Biochemist: Our target is a chitinase from Actinomycetes, possibly just one domain of it. Chitinases break down chitin. The binder is a nanobody, and both chains are numbered sequentially as shown, not by an antibody scheme.
Target sequence: ADALAAAYGKVVDAYRLTKVDFDVEGGALPNTAANTRRAQAIAKLQRQHPGLDVSFTLPVMPEGLTQDGVTLLSDAKANGVKVDTVNVMAMDYGPAYSGDMGTCAEQAATATQAQVKSVFGLSDSAAWKAVAVTPVIGVNDVATEVFKVEDATRLVAFAKSKGLAWLSMWSAARDRQCPGGAKGSADATCSSIVQGDAAFSKAFDTLE
Starting nanobody: EVQLVESGGGLVQAGGSLRLSCVASGIKVSTAYLAWYRQPPGNERDWVATIGLTVAKNADSVKGRFTVSRDNAKNTLYLQMNSLEPEDTATYYCWDKFRKIWGQGTLVTVSS

Modelled complex:
Amino acid sequence: ADALAAAYGKVVDAYRLTKVDFDVEGGALPNTAANTRRAQAIAKLQRQHPGLDVSFTLPVMPEGLTQDGVTLLSDAKANGVKVDTVNVMAMDYGPAYSGDMGTCAEQAATATQAQVKSVFGLSDSAAWKAVAVTPVIGVNDVATEVFKVEDATRLVAFAKSKGLAWLSMWSAARDRQCPGGAKGSADATCSSIVQGDAAFSKAFDTLE
Amino acid sequence: EVQLVESGGGLVQAGGSLRLSCVASGIKVSTAYLAWYRQPPGNERDWVATIGLTVAKNADSVKGRFTVSRDNAKNTLYLQMNSLEPEDTATYYCWDKFRKIWGQGTLVTVSS
Repeated sequence: ADALAAAYGKVVDAYRLTKVDFDVEGGALPNTAANTRRAQAIAKLQRQHPGLDVSFTLPVMPEGLTQDGVTLLSDAKANGVKVDTVNVMAMDYGPAYSGDMGTCAEQAATATQAQVKSVFGLSDSAAWKAVAVTPVIGVNDVATEVFKVEDATRLVAFAKSKGLAWLSMWSAARDRQCPGGAKGSADATCSSIVQGDAAFSKAFDTLE
Repeated sequence: EVQLVESGGGLVQAGGSLRLSCVASGIKVSTAYLAWYRQPPGNERDWVATIGLTVAKNADSVKGRFTVSRDNAKNTLYLQMNSLEPEDTATYYCWDKFRKIWGQGTLVTVSS
């Protein structure tokens, strides 16, 4: 824990960071020993850098964070971490979740808000302010999951209404139509849907 | 350590039924996102059915014939397969979505 805290501190000091995010997913998420070690290091880091905002980026389903994600947050609280934001990856739910991606993102945020409220003992309002959402724009890795520009507009309205911490997207590099137009599979450099240049960025920029 | 172990495969005549089991260890089936996939001979794995916390859904190709369920006390995921057709012949796999762990598979052969 001490060595890990020192490593984090070097990055924070070198770049004068006021915010840090910890993306924990896949096989790393259920690794409780590593998660506890990270939490202890973060708690030490926050004592050394008062006012440092900490966020976790975690996988989510429309029903909310997985049990591993909830356990990670509970452990962080138990180890004295002040968690400012939980950012949920509202994406790639799988073939059973072929519905409206905008609705799924709203459901995921709502379910996460309830989990965050419970874990951290927050008011409704404070719990909403602790939730952030990150969709994959356009065609997801699951080809039936398509996050459209109209879904972005709806998500922004939802975020304003609830007072979410922030929105982001995976990813700005994909915020363009593909050469040759729409296609049925995800692409690292375009959205695979018909859209204008930077259409998702323009929609998300209205969140002010 | 998380393990998923399938069983219940075998040879069955067209029109018959079979129930596959996936016994989990190291996780609780009640809170997991689990799925059945199948791999027909010489083909890629196809999604068959998923059971999450509030959702259970089947692929269109097996709708009305297959049912996914779980028994939390036995920590086991089931796939009930009815009205089997030769095109259902495949190795069936249990999969944990978030841990990305596959079982070893169980072979189902449907004879005409």
What does the site look like?

Structural biologist: It is mostly loops. The target offers apolar and aromatic surface, including Pro30, Pro59, Met61, Tyr93, Ala96 and Tyr97, with acidic Glu63, Asp68 and Asp92 among them. In the starting model, the binder's Tyr33 and Thr54 hydrogen-bond to Glu63, Phe98 lies against Pro59, Met61 and Thr66, and Arg99 forms a salt bridge with Asp68. All of this, poses and rankings alike, is computed from models; no experiment has tested it.

Biochemist: The first step changes tyrosine 33 to tryptophan, phenylalanine 98 to valine and arginine 99 to isoleucine. Tyr33 also touches Met61, and Arg99 also touches Pro30. What happens?

Structural biologist: The set is predicted to be advantageous and becomes the reference. Trp33 now reaches Met61, Glu63, Thr66 and Tyr97, with a hydrogen bond to Tyr97. Val98 keeps its predecessor's contacts, while Ile99 gives up the salt bridge and sits on Gly26 and Pro30. The broader aromatic ring at 33 probably helps, but the edits came together.

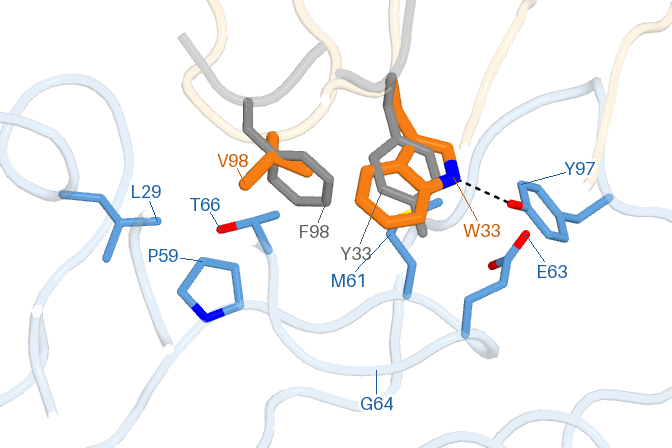
Tyrosine 33 to tryptophan and phenylalanine 98 to valine, near the target's Met61, Thr66 and Tyr97; old side chains are gray, new ones orange and target residues blue. The close-ups each come from a single predicted structure, whose polar contacts are dashed; the text goes by what most predictions agree on, which may be fewer bonds.

Biochemist: Next, threonine 54 to isoleucine, valine 55 to arginine and valine 98 to serine. Thr54 bonds to Glu63, Val55 rests on Tyr97, and Val98 sits among Pro59, Met61 and Thr66.

Structural biologist: That combination is predicted to be strongly damaging, so the reference stays. The model finds no binding pose it trusts, leaving no new contacts to read. One plausible factor is serine, which is small and polar where valine met apolar surface.

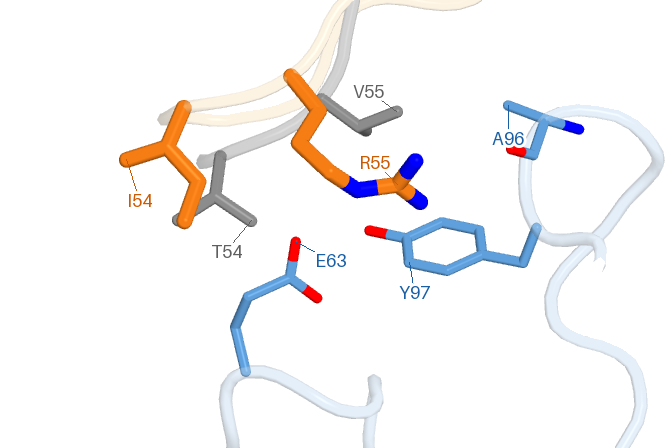
Threonine 54 to isoleucine and valine 55 to arginine, laid onto the earlier design's pose beside the target's Glu63, Ala96 and Tyr97.

Biochemist: Now tryptophan 33 to lysine, lysine 57 to isoleucine and isoleucine 99 to histidine. Trp33 has the contacts you just described, Lys57 lies on Ala96, and Ile99 covers Gly26 and Pro30.

Structural biologist: It ranks far lower, and the reference is unchanged. Again the pose is unreliable. Lysine cannot replace tryptophan's aromatic surface, which may contribute, though nothing here separates the three edits.

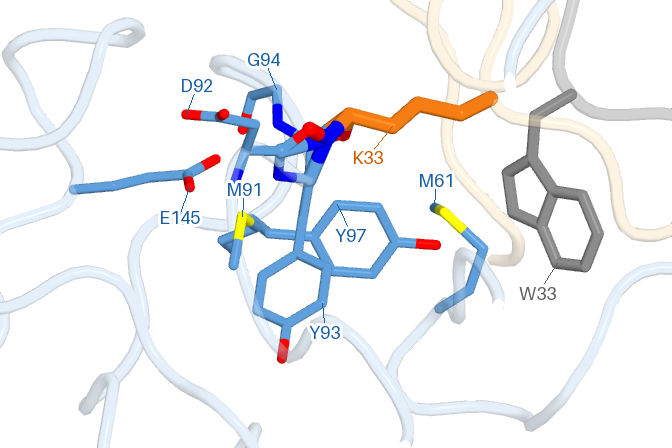
Tryptophan 33 to lysine, near the target's Met61, Tyr93 and Tyr97.

Biochemist: What about leucine 53 to serine, lysine 57 to arginine and isoleucine 99 to tyrosine? Leu53 touches Glu63; the other two sit as before.

Structural biologist: The modelled interaction gets much weaker, and the edits are dropped. Without a dependable pose, the contacts cannot say which edit is responsible. Arginine at least preserves the positive charge at 57.

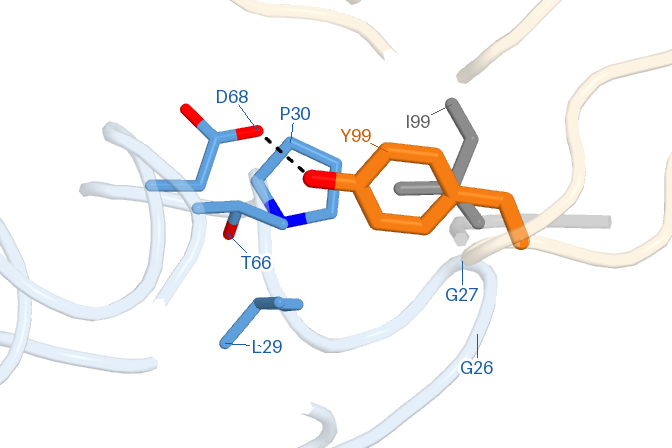
Isoleucine 99 to tyrosine, near the target's Gly26, Leu29 and Pro30.

Biochemist: Then valine 55 to alanine, lysine 97 to arginine and valine 98 to glycine. Lys97 packs against Met61 and Tyr93 and hydrogen-bonds to the backbone of Asp92.

Structural biologist: This too is predicted to be severely damaging; the reference holds. No credible pose emerges. Glycine has no side chain to occupy the space by Pro59, Met61 and Thr66, a likely but unisolated contributor.

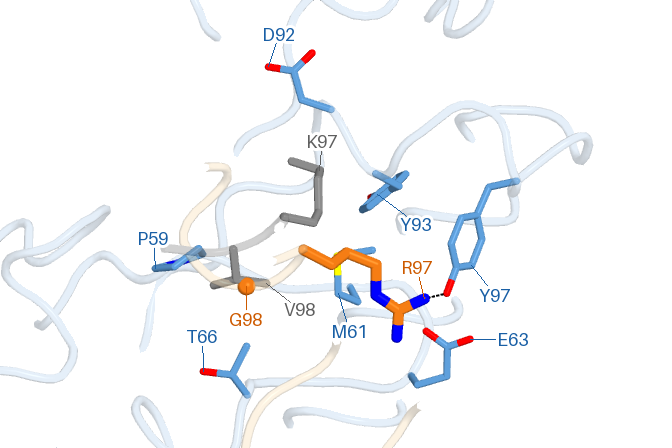
Lysine 97 to arginine and valine 98 to glycine, near the target's Pro59, Met61 and Tyr93.

Biochemist: Glycine 26 to tryptophan, valine 55 to isoleucine and isoleucine 99 to valine come next. Gly26 only grazes Pro30.

Structural biologist: These are tolerated: the ranking hardly moves, so the reference is kept. Trp26 still only grazes Pro30, Ile55 touches Ala96 as well as Tyr97, and Val99 stays on Pro30, its backbone hydrogen-bonding to that of Gly27. Positions 55 and 99 remain apolar, which probably explains the small effect.

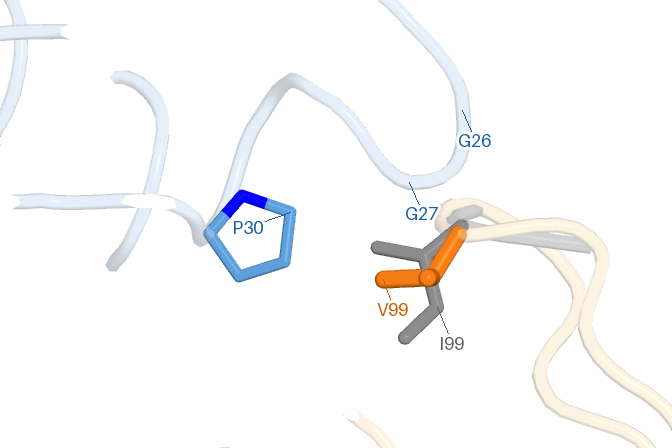
Isoleucine 99 to valine, near the target's Gly26, Gly27 and Pro30.

Biochemist: Consider threonine 31 to glutamine, leucine 53 to tyrosine and valine 98 to asparagine. Thr31 makes slight contact with Gln67.

Structural biologist: The prediction falls sharply, and the reference survives. The pose is not trustworthy. Asparagine puts a polar group where valine met Pro59 and Met61, which may be part of the problem.

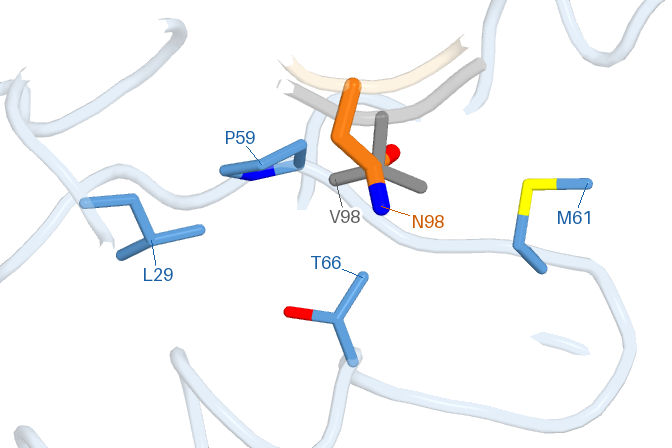
Valine 98 to asparagine, near the target's Pro59, Met61 and Thr66.

Biochemist: Now threonine 31 to aspartate, threonine 54 to isoleucine and isoleucine 99 to arginine. That last edit restores the starting residue.

Structural biologist: It ranks lower, though not drastically, and is not carried forward. Arg99 regains the salt bridge with Asp68 and stays on Pro30. Asp31 bonds to the backbone of Gln67 but sits near Asp68, a like charge. Ile54 loses Glu63, and Val55 loses Tyr97. The regained salt bridge evidently does not offset the rest.

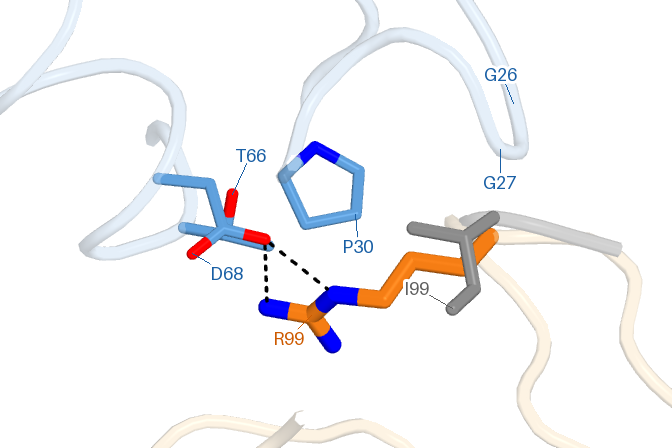
Isoleucine 99 to arginine, near the target's Pro30 and Asp68.

Biochemist: Here is a single edit: leucine 53 to histidine. Leu53 lies against Glu63.

Structural biologist: It is predicted to be damaging, so leucine stays. His53 keeps no steady contact with the target. With nothing else changed, the drop belongs to this edit, and the lost contact is the likely reason.

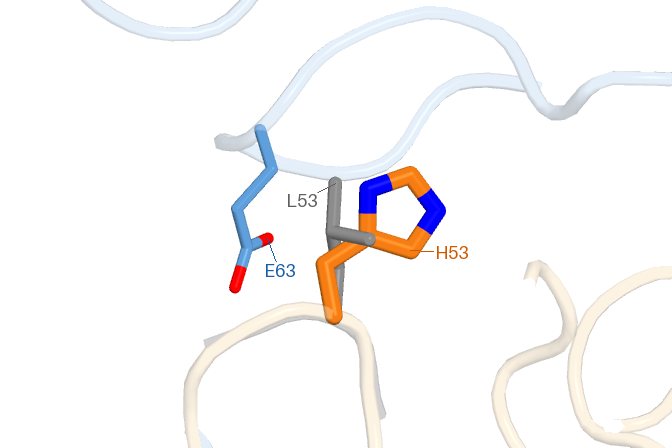
Leucine 53 to histidine, near the target's Glu63.

Biochemist: Another single edit, lysine 97 to asparagine. Lysine has its contacts with Met61 and Tyr93 and its bond to the Asp92 backbone.

Structural biologist: It ranks higher and becomes the new reference. Asn97 hydrogen-bonds to the backbone of Tyr93, while the binder's Lys100 now bonds to the backbone of Asp92. Perhaps the shorter, neutral side chain suits this spot, with Lys100 taking over the lost bond.

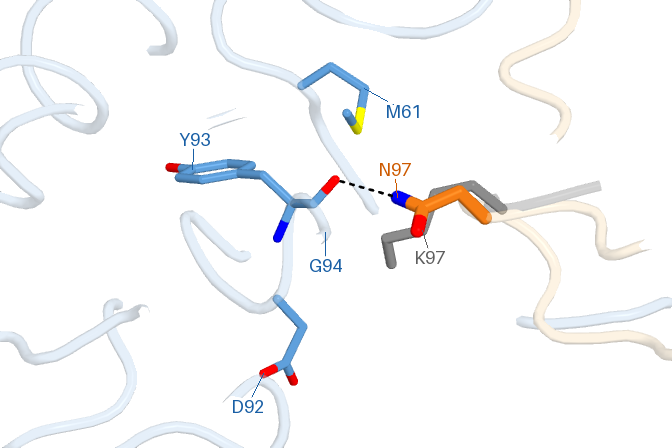
Lysine 97 to asparagine, near the target's Asp92 and Tyr93.

Biochemist: On that reference, tryptophan 33 goes to lysine again, with threonine 54 to arginine and isoleucine 99 to glutamine. Ile99 now touches Gly26 and Leu29.

Structural biologist: The modelled interaction is far weaker, and the reference stands. The model cannot place this variant reliably. Swapping apolar surface for polar or charged groups at both 33 and 99 is a reasonable suspect, but the edits are inseparable.

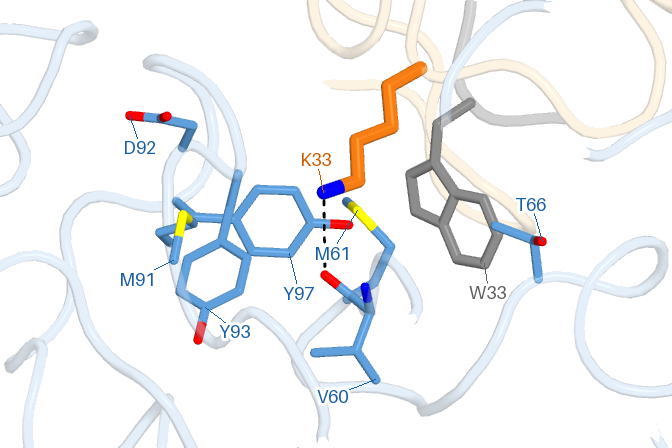
Tryptophan 33 to lysine on the newer reference, near the target's Met61, Tyr93 and Tyr97.

Biochemist: Leucine 53 to valine, threonine 54 to tyrosine and lysine 57 to methionine? Leu53 now only brushes Glu63, Thr54 bonds to it, and Lys57 rests on Ala96.

Structural biologist: The set is strongly damaging by prediction and is rejected. Val53 has no steady contact, Tyr54 only skims Glu63, and Met57 stays on Ala96. The grip on Glu63 has loosened, but that alone does not clearly explain so large a fall.

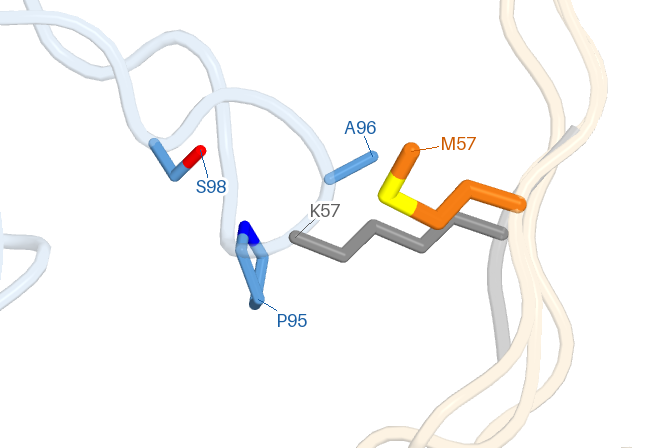
Lysine 57 to methionine, near the target's Pro95, Ala96 and Ser98.

Biochemist: Next, valine 55 to proline, asparagine 97 to aspartate and isoleucine 99 to arginine. Val55 is on Tyr97, and Asn97 bonds to the Tyr93 backbone.

Structural biologist: It ranks far below the reference, which remains. No firm pose appears. Aspartate brings a negative charge near the target's Asp92, a possible penalty, but the cause cannot be assigned.

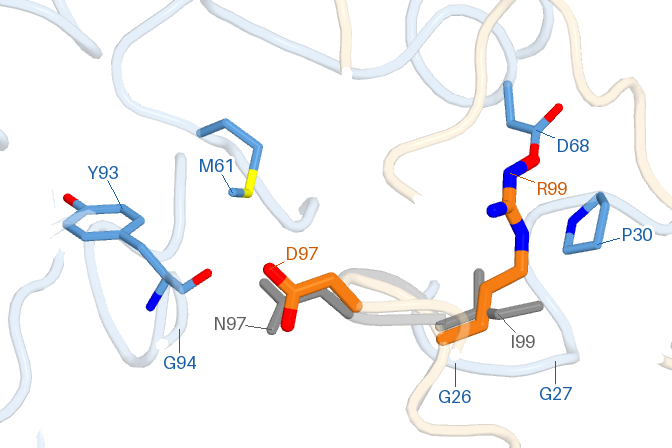
Asparagine 97 to aspartate and isoleucine 99 to arginine, near the target's Pro30, Asp68 and Tyr93.

Biochemist: Threonine 31 to aspartate returns, this time alone. Threonine packs against Gln67.

Structural biologist: It is tolerated, with essentially no change, so the reference is retained. Asp31 still packs against Gln67, and Asn97 adds a bond to the Asp92 backbone. Both side chains are small and polar, consistent with a neutral result.

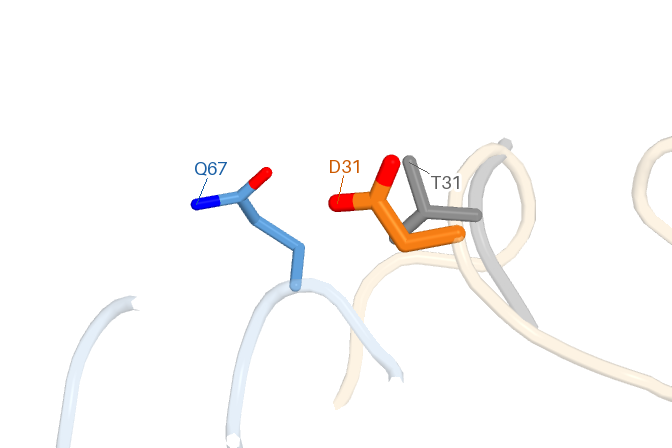
Threonine 31 to aspartate, near the target's Gln67.

Biochemist: Tryptophan 33 to tyrosine and asparagine 97 to lysine bring back two starting residues, alongside isoleucine 99 to glycine.

Structural biologist: Together they are predicted to be very damaging; none is kept. Tyr33 bonds to Glu63 but loses Tyr97. Lys97 touches Tyr93 and bonds to the Asp92 backbone, Lys100 loses its bond there, and Gly99 barely meets Gly26 and Gly27. Reduced apolar contact at 33 and 99 is the likeliest thread.

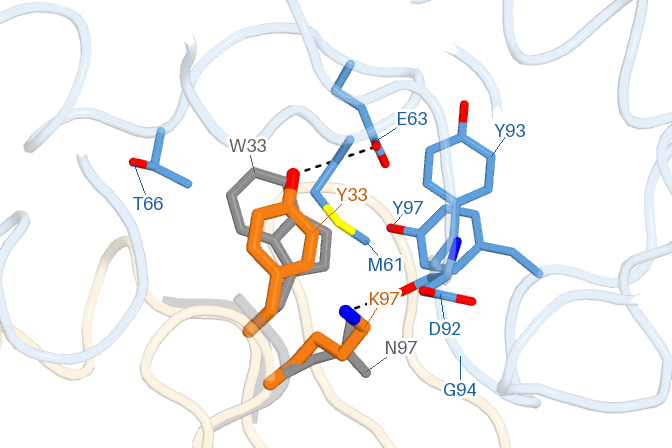
Tryptophan 33 to tyrosine and asparagine 97 to lysine, near the target's Met61, Tyr93 and Tyr97.

Biochemist: Threonine 50 to leucine, valine 55 to leucine and alanine 56 to isoleucine? Thr50 sits on Ala96, Val55 on Tyr97, and Ala56 touches nothing steadily.

Structural biologist: The set is predicted to be advantageous and becomes the reference. Leu50 covers Ala96 and Tyr97, Leu55 stays on Tyr97, and Ile56 still has no steady contact. Thr54 loses its contacts with Glu63, yet the ranking rises. More apolar surface against Tyr97 may be why, though the edits are not separated.

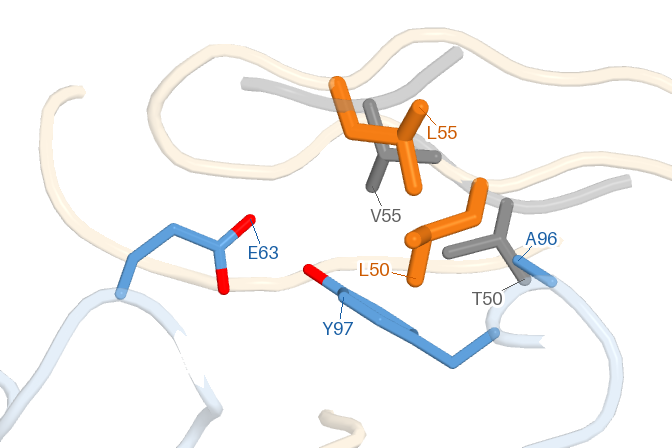
Threonine 50 to leucine and valine 55 to leucine, near the target's Ala96 and Tyr97.

Biochemist: And isoleucine 99 to threonine, alone? Isoleucine now covers Gly26, Leu29 and Pro30.

Structural biologist: It ranks lower, so isoleucine stays. Thr99 keeps Gly26 and Pro30 but loses Leu29. Threonine is smaller and more polar, which fits a weaker modelled contact with this apolar patch.

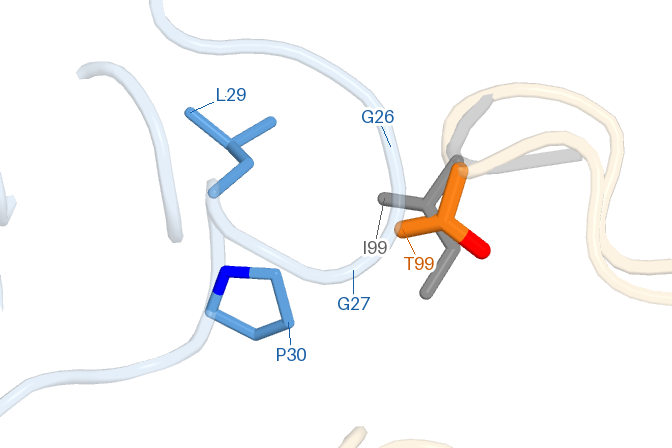
Isoleucine 99 to threonine, near the target's Gly26, Leu29 and Pro30.

Biochemist: So which design ends up on top?

Structural biologist: The reference with leucines at 50 and 55 and isoleucine at 56. It ranks far above the start, and its modelled interface is confident.
Best design: EVQLVESGGGLVQAGGSLRLSCVASGIKVSTAWLAWYRQPPGNERDWVALIGLTLIKNADSVKGRFTVSRDNAKNTLYLQMNSLEPEDTATYYCWDNVIKIWGQGTLVTVSS

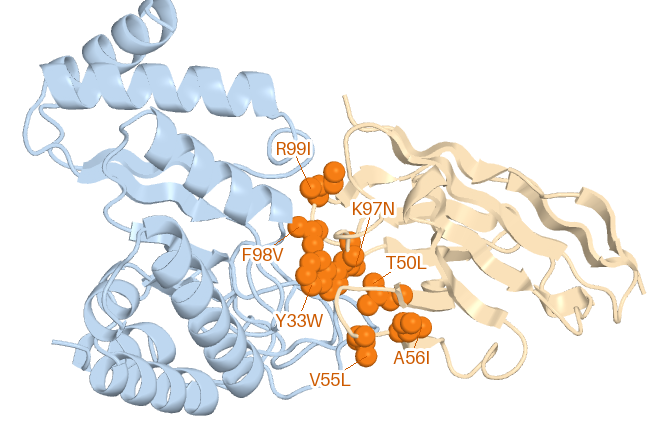
The whole final complex, with the target pale blue, the binder pale orange and the side chains that differ from the start shown as orange spheres.

Biochemist: What does this target want from a binder?

Structural biologist: The predictions favor a largely apolar face with a few well-placed hydrogen bonds. At 33 they favor tryptophan, across Met61, Thr66 and Tyr97; lysine and tyrosine appear only in sets that fall badly. At 98, valine suits Pro59 and Met61, while serine, glycine and asparagine also appear only in failing sets, never alone. At 99, keep isoleucine, or probably valine: threonine alone ranks lower, and regaining the Asp68 salt bridge with arginine never brings a gain.

Biochemist: And the rest?

Structural biologist: Asparagine at 97 beats lysine in a direct comparison, bonding to the Tyr93 backbone while Lys100 holds that of Asp92. Leucine at 53 beats histidine, also directly. Leucines at 50 and 55 look favorable against Ala96 and Tyr97, but they arrived together. Position 31 seems flexible, since aspartate alone is neutral. Thr54's bond to Glu63 looks dispensable in the best design, though edits at 54 never helped. Above all, avoid trading apolar contacts at 33, 98 and 99 for polar or charged groups.